# Designing a minibinder for the polar sheet of a DUF3224 protein

A β-sheet surface rich in charged and polar side chains is awkward to bind. Its groups are already well served by water, so a binder must replace the hydrogen bonds it displaces and find nonpolar contact where little is offered. Here a 64-residue minibinder faces such a surface on a bacterial DUF3224 domain-containing protein.

Target sequence: MSEKIADFSLKHVGTTYTRNEEGQVVSYLNFEGEVSAYGGVYGTMKVVENFTEATATGGNCSWIGEALNADGTRLFGDGEGTWDQTPPDHNYKVKMEGEESNGRKTRSEGAIIFGEPARFEGTVYIRD

Starting binder: MQKIIDFLAENGFEQQGYSLYANDDYEVSASENKGRFRVFFGDEDDFSSDSEDEIIAFIAERIA

Co-folded model of the target and the binder:
Amino acid sequence: MSEKIADFSLKHVGTTYTRNEEGQVVSYLNFEGEVSAYGGVYGTMKVVENFTEATATGGNCSWIGEALNADGTRLFGDGEGTWDQTPPDHNYKVKMEGEESNGRKTRSEGAIIFGEPARFEGTVYIRD
Amino acid sequence: MQKIIDFLAENGFEQQGYSLYANDDYEVSASENKGRFRVFFGDEDDFSSDSEDEIIAFIAERIA
């Protein structure tokens, strides 16, 4: 069992949608919040879906974000993983593997839960 | 990722979602992006590789 770094609960603050050259829908979901062990966290989850896949219930996703530590230092983190939905709920299970700019490898497990605002909640662990 | 899917089916896993598979004893998440395979074994371990055989070995070791 991997060592836990922190629990997180990030607020959704907006989503930008574009269409790429292949006509796919590219979503950039922005989240922010305070996370122990990290400080202020800001990040973006990216999801790419085919425009005509109206009933897709899962896919790949990626993350890129930044932690603003209390001591004034900063840390980038990125990751890749999956999202999974069991309709009809808008609750999306997310599993990601990632890396921080200091070289530390991470594993995150959580969910994006519909609400006002939606939230991305979960736990991040050290990954071997 | 057909080899991984076949291995999971041989061991009684049923697909529960896009990446989620479970049998009576275990739950795994298995997925592929651009030729890289990832597995999350329950809430405990994860592994990634360009080789399906390495992913299968990782799972096999934990369900043995």
């Amino acid at each position: 069992m991997s060592e836990k770094i922190a629990d997180f609960s990030l607020k959704h603050v907006g989503t930008t949608y574009t269409r790429n050259e292949e006509g796919q829908v590219v979503s950039y979901l922005n989240f922010e919040g305070e996370v122990s062990a990290y400080g202020g966290v800001y990040g973006t989850m990216k999801v790419v879906e085919n425009f005509t896949e109206a009933t897709a219930t899962g896919g790949n996703c990626s993350w890129i974000g930044e932690a603003l530590n209390a001591d004034g230092t900063r840390l980038f983190g990125d990751g890749e993983g999956t999202w999974d939905q069991t309709p009809p709920d808008h609750n999306y299970k997310v599993k990601m593997e990632g890396e921080e700019s200091n070289g530390r490898k991470t594993r995150s497990e959580g969910a994006i839960i519909f609400g006002e605002p939606a939230r991305f909640e979960g736990t991040v662990y050290i990954r071997d | 990722m057909q080899k991984i899917i076949d291995f999971l089916a041989e061991n009684g896993f049923e697909q529960q979602g896009y990446s989620l598979y479970a049998n009576d004893d275990y739950e795994v998440s298995a997925s592929e992006n651009k030729g890289r395979f990832r597995v999350f074994f329950g809430d405990e371990d994860d592994f990634s590789s360009d080789s399906e055989d390495e992913i299968i070995a990782f799972i096999a070791e934990r369900i043995a």

All structures and effects come from computational assessment of the interface, not from experiment. Each candidate carries substitutions in the binder and is compared with its parent, the best design so far, called the incumbent.

## S29F

Binder Ser29, in the second strand, lies against target Lys95. What does a phenyl ring do here?

Predicted binding is essentially unchanged, and the starting design stays. Phe29 also reaches target Asp84 and Lys93, but binder Leu20 leaves target Asp84 and binder Glu32 loses its backbone hydrogen bond to target Asn60. Gains and losses may cancel.

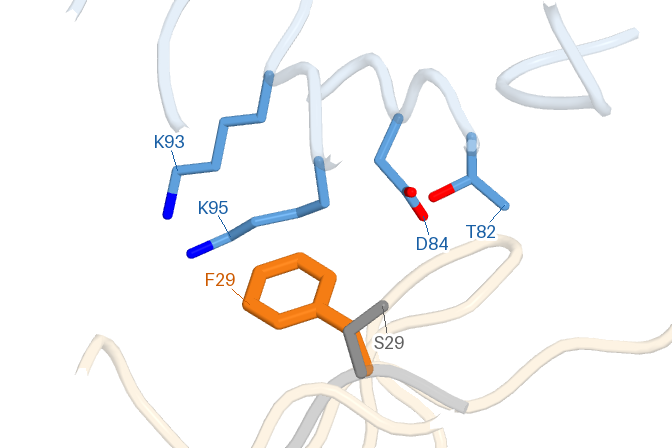
S29F beside target Asp84, Lys93 and Lys95, with the old side chain gray, the new one orange and target residues blue. Dashes in these pictures mark polar contacts in a single prediction; the description keeps to bonds found in a majority of the models.

## Y18A/E44D/D45L

Binder Tyr18 covers target Gly58 and Gly59 and makes a backbone hydrogen bond to Asp84. Binder Glu44 has backbone bonds to target Ser2 and Arg107, while binder Asp45 grazes target Met1. How do alanine, aspartate and leucine fare in their places?

The combination is computed to be strongly unfavorable, and no reliable complex emerges. Losing the ring over the glycines could contribute, but no substitution is isolated.

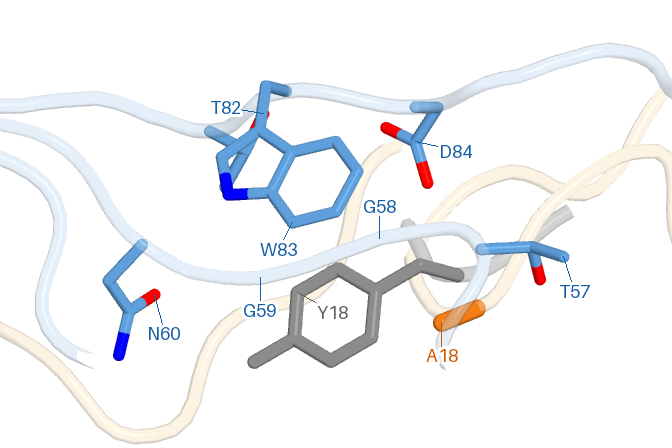
Y18A with target Gly58, Gly59 and Asp84.

## G42V

Gly42, in a binder loop, only brushes target Lys95 and Glu109. What happens when it becomes valine?

Predicted binding is reduced, and the binder's placement is uncertain. The loop may need glycine's conformational freedom or its small size.

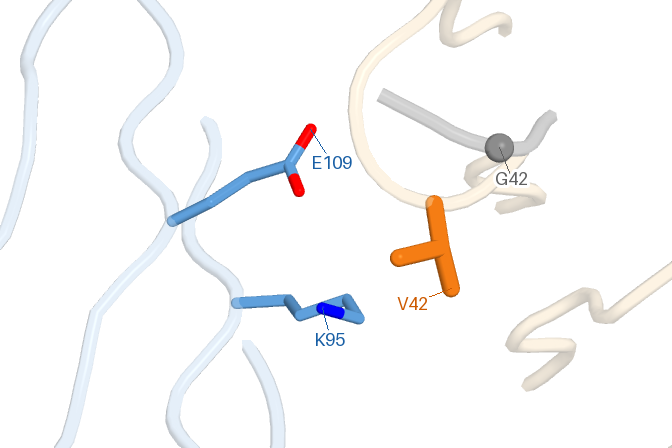
G42V near target Lys95 and Glu109.

## S31R

Ser31, in the binder's second strand, makes marginal contact with target Asn60 and Thr82. How does a long, positive arginine compare?

It is disfavored by the calculation, which finds no dependable arrangement. Although the target has acidic groups nearby, there may be too little room here.

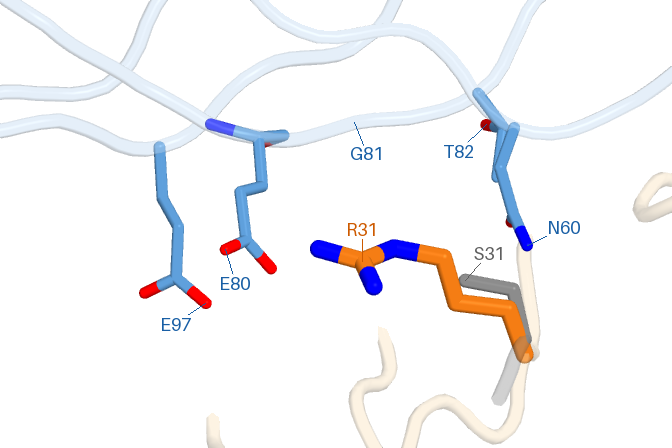
S31R with target Asn60, Glu80, Thr82 and Glu97.

## L20K

Leu20, in the binder's first strand, rests on target Asp84. What comes of offering that carboxylate a lysine?

This candidate is a poorer predicted binder, with no trustworthy geometry to inspect. Perhaps an exposed charge pair cannot repay the loss of leucine's packing.

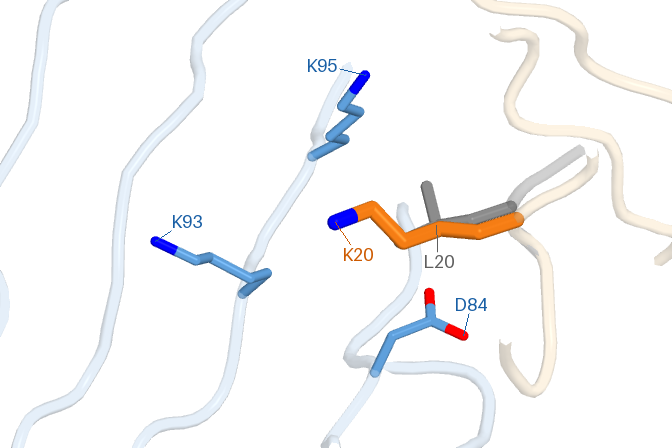
L20K near target Asp84, Lys93 and Lys95.

## R38M

Arg38, in the binder's third strand, lies against target Glu80 and Glu97 and forms a salt bridge with Glu80. How does neutral methionine do?

Predicted binding is improved, and this candidate becomes the incumbent. Met38 still touches both glutamates, binder Phe40 and Asp46 gain contact with target Glu97, and binder Tyr18 hydrogen-bonds to target Asn60. Methionine plausibly preserves the packing without the cost of stripping water from arginine.

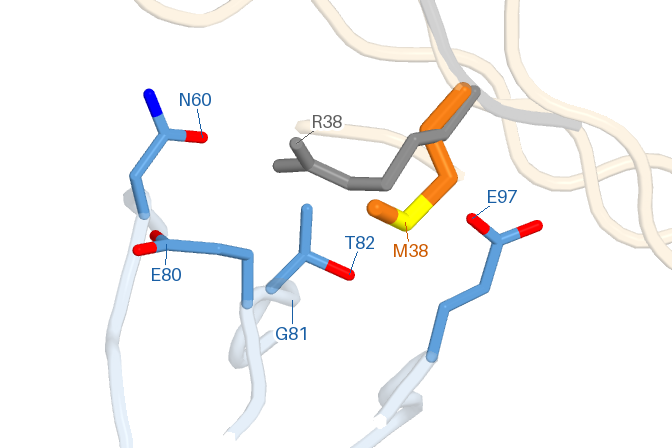
R38M with target Glu80 and Glu97.

## F40Y

Phe40, further along that binder strand, sits among target Lys95, Met96, Glu97 and Arg107. What difference does an added hydroxyl make?

Predicted binding is sharply reduced, and the complex cannot be modelled with confidence. The ring probably occupies a snug patch formed by the carbon portions of these residues, where a hydroxyl lacks room or a partner.

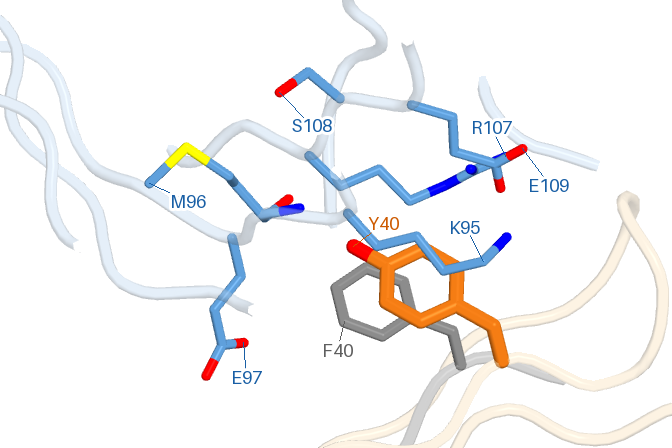
F40Y among target Lys95, Met96, Glu97 and Arg107.

## N33Q

Asn33, in the binder's second strand, hydrogen-bonds to target Glu80. What if its amide extends one carbon further?

The substitution is computed to be favorable and is carried forward. Gln33 trades that bond for packing against target Asn60, which binder Tyr18 now also leans on. Better coverage of Asn60 may explain the gain.

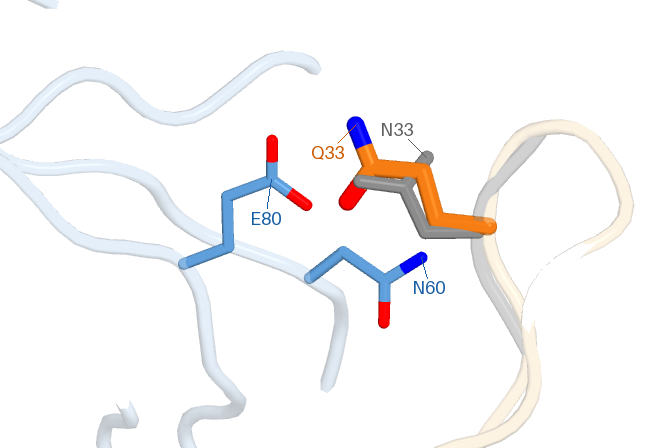
N33Q beside target Asn60 and Glu80.

## F47W

Phe47, in the binder's fourth strand, makes a backbone hydrogen bond to target Glu97. Does a larger ring matter?

The calculation finds little difference, so phenylalanine stays. Trp47 only skims Glu97, suggesting that the extra bulk finds nothing to hold.

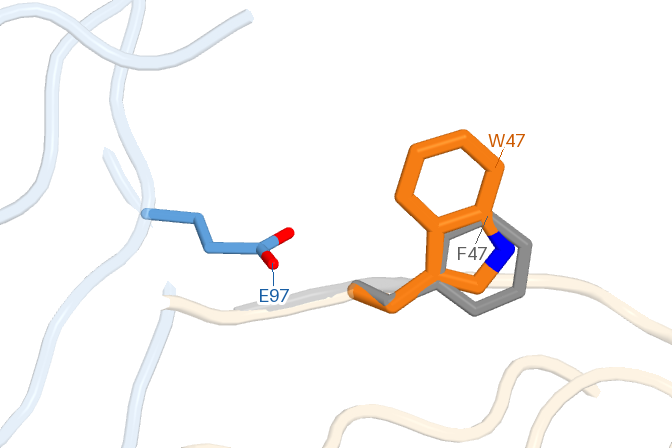
F47W with target Glu97.

## Q33K/E44Q/S48R

Binder Gln33 touches target Asn60, binder Glu44 has a backbone bond to target Arg107, and binder Ser48 hydrogen-bonds to target Glu97. What follows from shifting all three toward positive charge?

The result is a much poorer predicted binder with no well-defined placement. Arginine may not fit where serine bonded, though the substitutions cannot be judged separately.

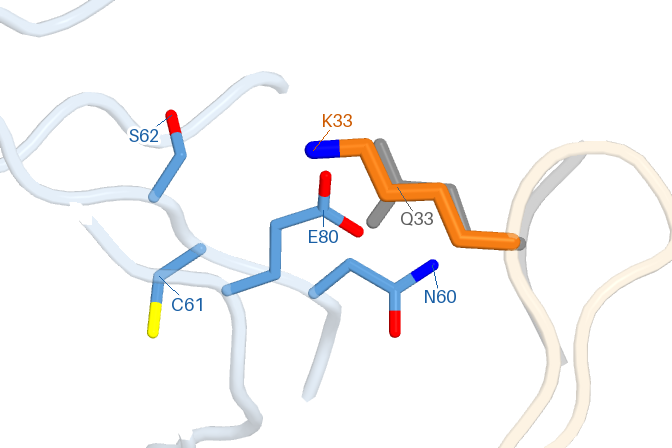
Q33K near target Asn60 and Glu80.

## S19H/Q33N/D46S

Binder loop residue Ser19 hydrogen-bonds to target Thr82 and Asp84, and binder Gln33 rests on target Asn60. Asp46, in the binder's fourth strand, forms salt bridges with target Arg107 and Arg127 but lies close to the like charge of Glu97. How do histidine, asparagine and serine compare?

Together they are favored by the calculation and give the new incumbent. His19 lies across target Gly58, Gly59 and Thr82 while bonding to Asp84, and the restored Asn33 still touches target Asn60. Ser46 gives up the salt bridges and hydrogen-bonds to target Glu97. Binder Tyr18 shifts from target Gly59 and Asn60 toward Thr57. Relief of repulsion and fuller loop packing are both plausible causes.

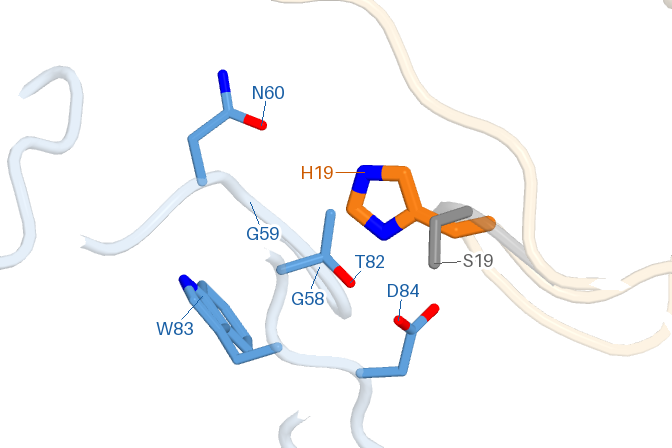
S19H with target Gly58, Gly59, Thr82 and Asp84.

## Y18F/L20N/E44W

Binder Tyr18 now covers target Thr57 and Gly58, binder Leu20 meets target Asp84, and binder Glu44 has backbone bonds to target Ser2 and Arg107. What do phenylalanine, asparagine and tryptophan bring?

The set is computed to be unfavorable. Phe18 keeps tyrosine's contacts, Asn20 scarcely reaches Asp84, and Trp44 exchanges the Ser2 bond for contact with target Met1. The losses at binder positions 20 and 44 are possible causes, neither isolated.

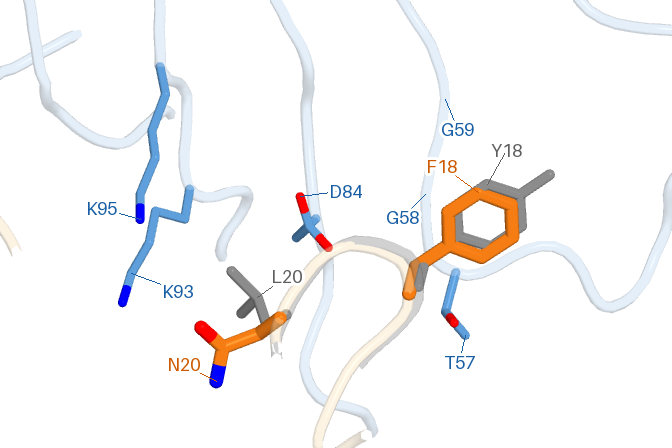
Y18F and L20N with target Thr57, Gly58 and Asp84.

## F40N

Binder Phe40 contacts target Lys95, Met96 and Arg107. How does a small amide fare among these mostly charged neighbors?

It is strongly disfavored by the calculation. Asn40 retains only Lys95, and binder Met38 loses target Glu80. Taken with the tyrosine result, this suggests a need for a sizeable, wholly nonpolar side chain.

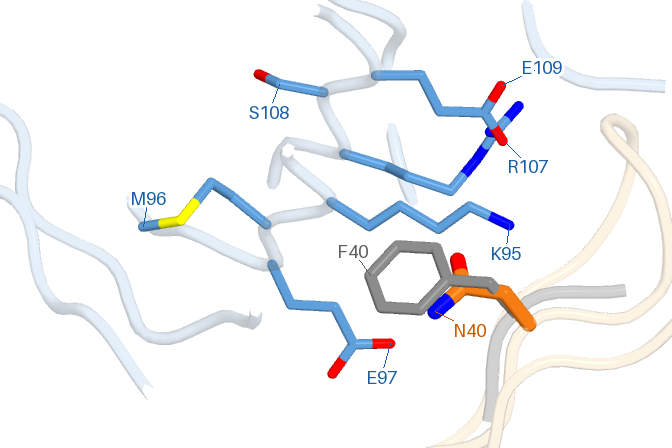
F40N among target Lys95, Met96 and Arg107.

## E44P

Glu44, in the binder's fourth strand, engages target Ser2 and Arg107 through backbone hydrogen bonds. What does proline do there?

Predicted binding is greatly reduced. Pro44 keeps those bonds and touches target Tyr125. New hydrogen bonds appear elsewhere, but binder Asp43 loses its backbone bond to target Arg107, and binder Leu20 leaves target Asp84. Proline may distort the strand, although the contacts alone hardly explain so large an effect.

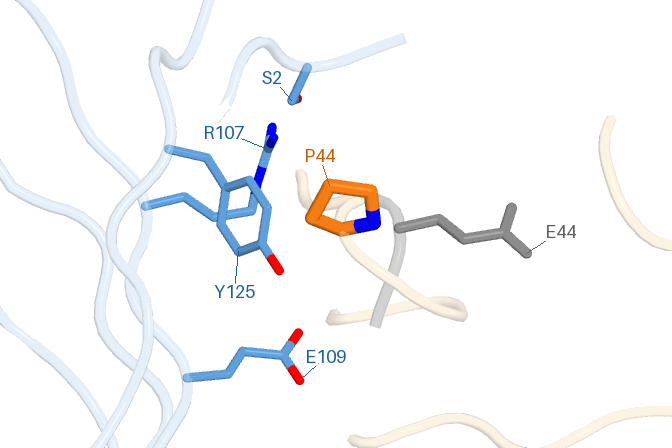
E44P with target Ser2, Arg107 and Tyr125.

## D43Q

Binder loop residue Asp43 makes a backbone hydrogen bond to target Arg107. Does a longer, neutral side chain change anything?

Predicted binding is about the same, and the incumbent stands. Gln43 keeps the bond and adds contact with target Glu109, so the backbone seems to matter more than the side chain.

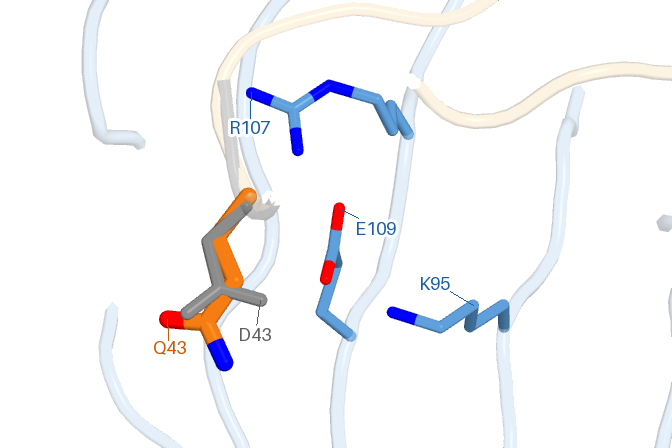
D43Q near target Arg107 and Glu109.

## F47L

Binder Phe47 has its backbone bond to target Glu97. What if leucine replaces the ring?

The substitution is computed to be roughly neutral and is not kept. The bond persists, and binder Asp43 gains contact with target Glu109. As with tryptophan, the side chain appears to contribute little to the interface.

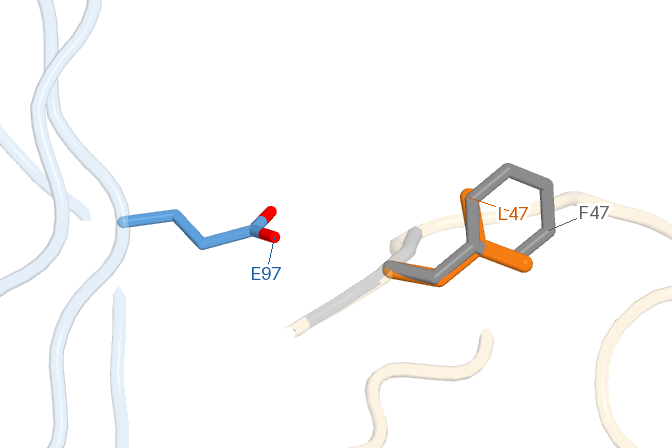
F47L with target Glu97.

## H19N

Binder His19 spreads over target Gly58, Gly59 and Thr82 and hydrogen-bonds to Asp84. How does the smaller asparagine compare?

This candidate is a better predicted binder and takes over as incumbent. Asn19 keeps the Asp84 bonds and adds hydrogen bonds to the target backbone at Gly59 and Trp83, while binder Tyr18 regains Gly59. With both a donor and an acceptor, the amide likely matches the exposed backbone better than serine or histidine does.

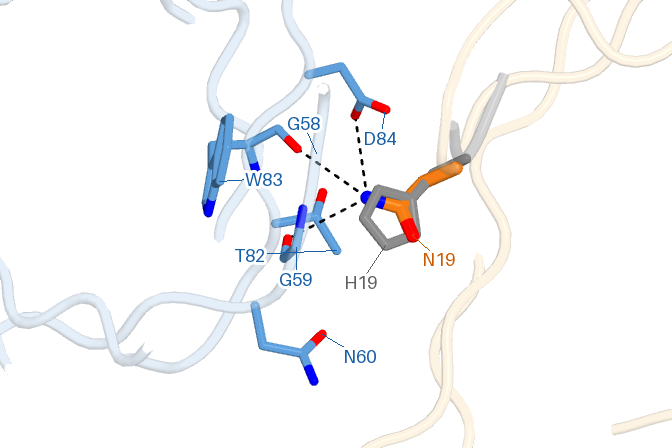
H19N with target Gly59, Thr82, Trp83 and Asp84.

## S31T

Binder Ser31 lies just within reach of target Asn60 and Thr82. What is the effect of an extra methyl group?

Predicted binding is reduced. Thr31 nevertheless touches both residues and hydrogen-bonds to Asn60, and binder Glu27 gains salt bridges to target Lys93 and Lys95. Binder Ser29 swaps contact with target Lys95 for a bond to Thr82. These contacts do not explain the decline, though crowding would fit both this and the arginine result.

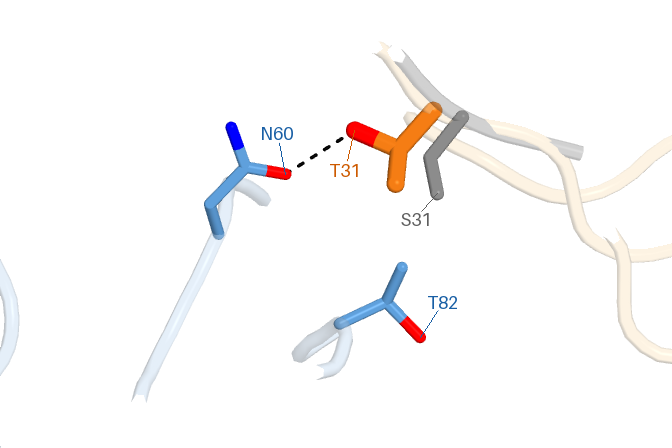
S31T beside target Asn60 and Thr82.

## S31T/E32D/E44Q

Binder Ser31 grazes target Asn60 and Thr82. Backbone bonds link binder Glu32 to target Asn60, and binder Glu44 to target Ser2 and Arg107. How do three conservative substitutions add up?

They are computed to be highly unfavorable. Thr31 bonds to Asn60, Asp32 keeps its backbone bond, and Gln44 loses Ser2 while touching target Met1. Binder Ser29 and Ser46 lose their packing against target Lys95 and Arg107, respectively. S31T was disfavored alone, and the other substitutions may add to its cost.

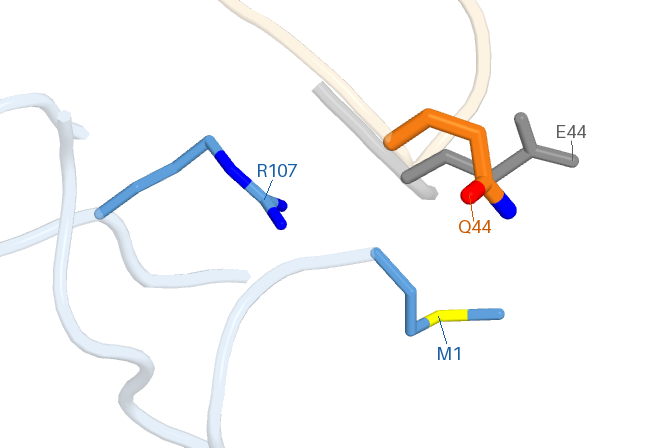
E44Q with target Met1 and Arg107.

## What this target wants from a binder

The best design overall carries S19N/R38M/D46S and is a far better predicted binder than the start, with a confidently modelled interface.

Final binder: MQKIIDFLAENGFEQQGYNLYANDDYEVSASENKGRFMVFFGDEDSFSSDSEDEIIAFIAERIA

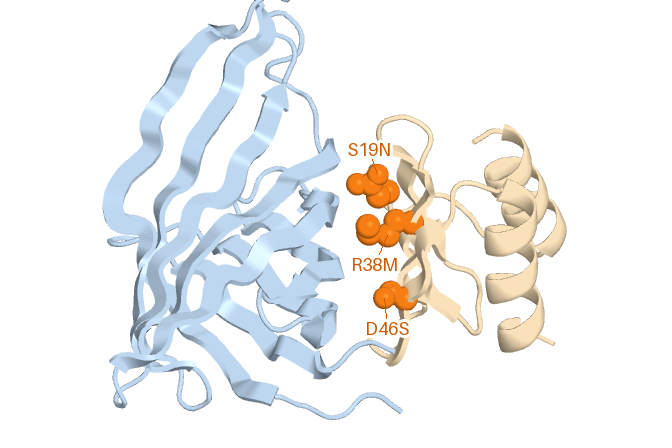
The final complex, with the target pale blue, the binder pale orange and the side chains that differ from the start as orange spheres.

At one end of the interface, the predictions favor a compact amide at binder position 19, bonding to target Asp84 and the backbone of Gly59 and Trp83. Beside it, binder Tyr18 lays its ring over target Thr57 to Gly59, and leucine is preferred to lysine at binder position 20.

In the center, they favor nonpolar side chains despite the target's charges: binder Met38 against target Glu80 and Glu97, and binder Phe40 among target Lys95, Met96, Glu97 and Arg107. Further along, binder Ser46 and Ser48 offer small hydroxyls to target Glu97, though neither was tested alone. Binder positions 32, 42 to 44 and 47 contribute backbone hydrogen bonds, with 43 and 47 tolerating the side chains tried.

The predictions argue against polar groups at binder position 40, anything larger than serine at 31, valine in place of Gly42, and proline at 44. Neither added positive charge nor additional contacts reliably improves predicted binding. What the calculation favors here is close nonpolar fit, well-placed neutral hydrogen-bonding groups and an undisturbed backbone.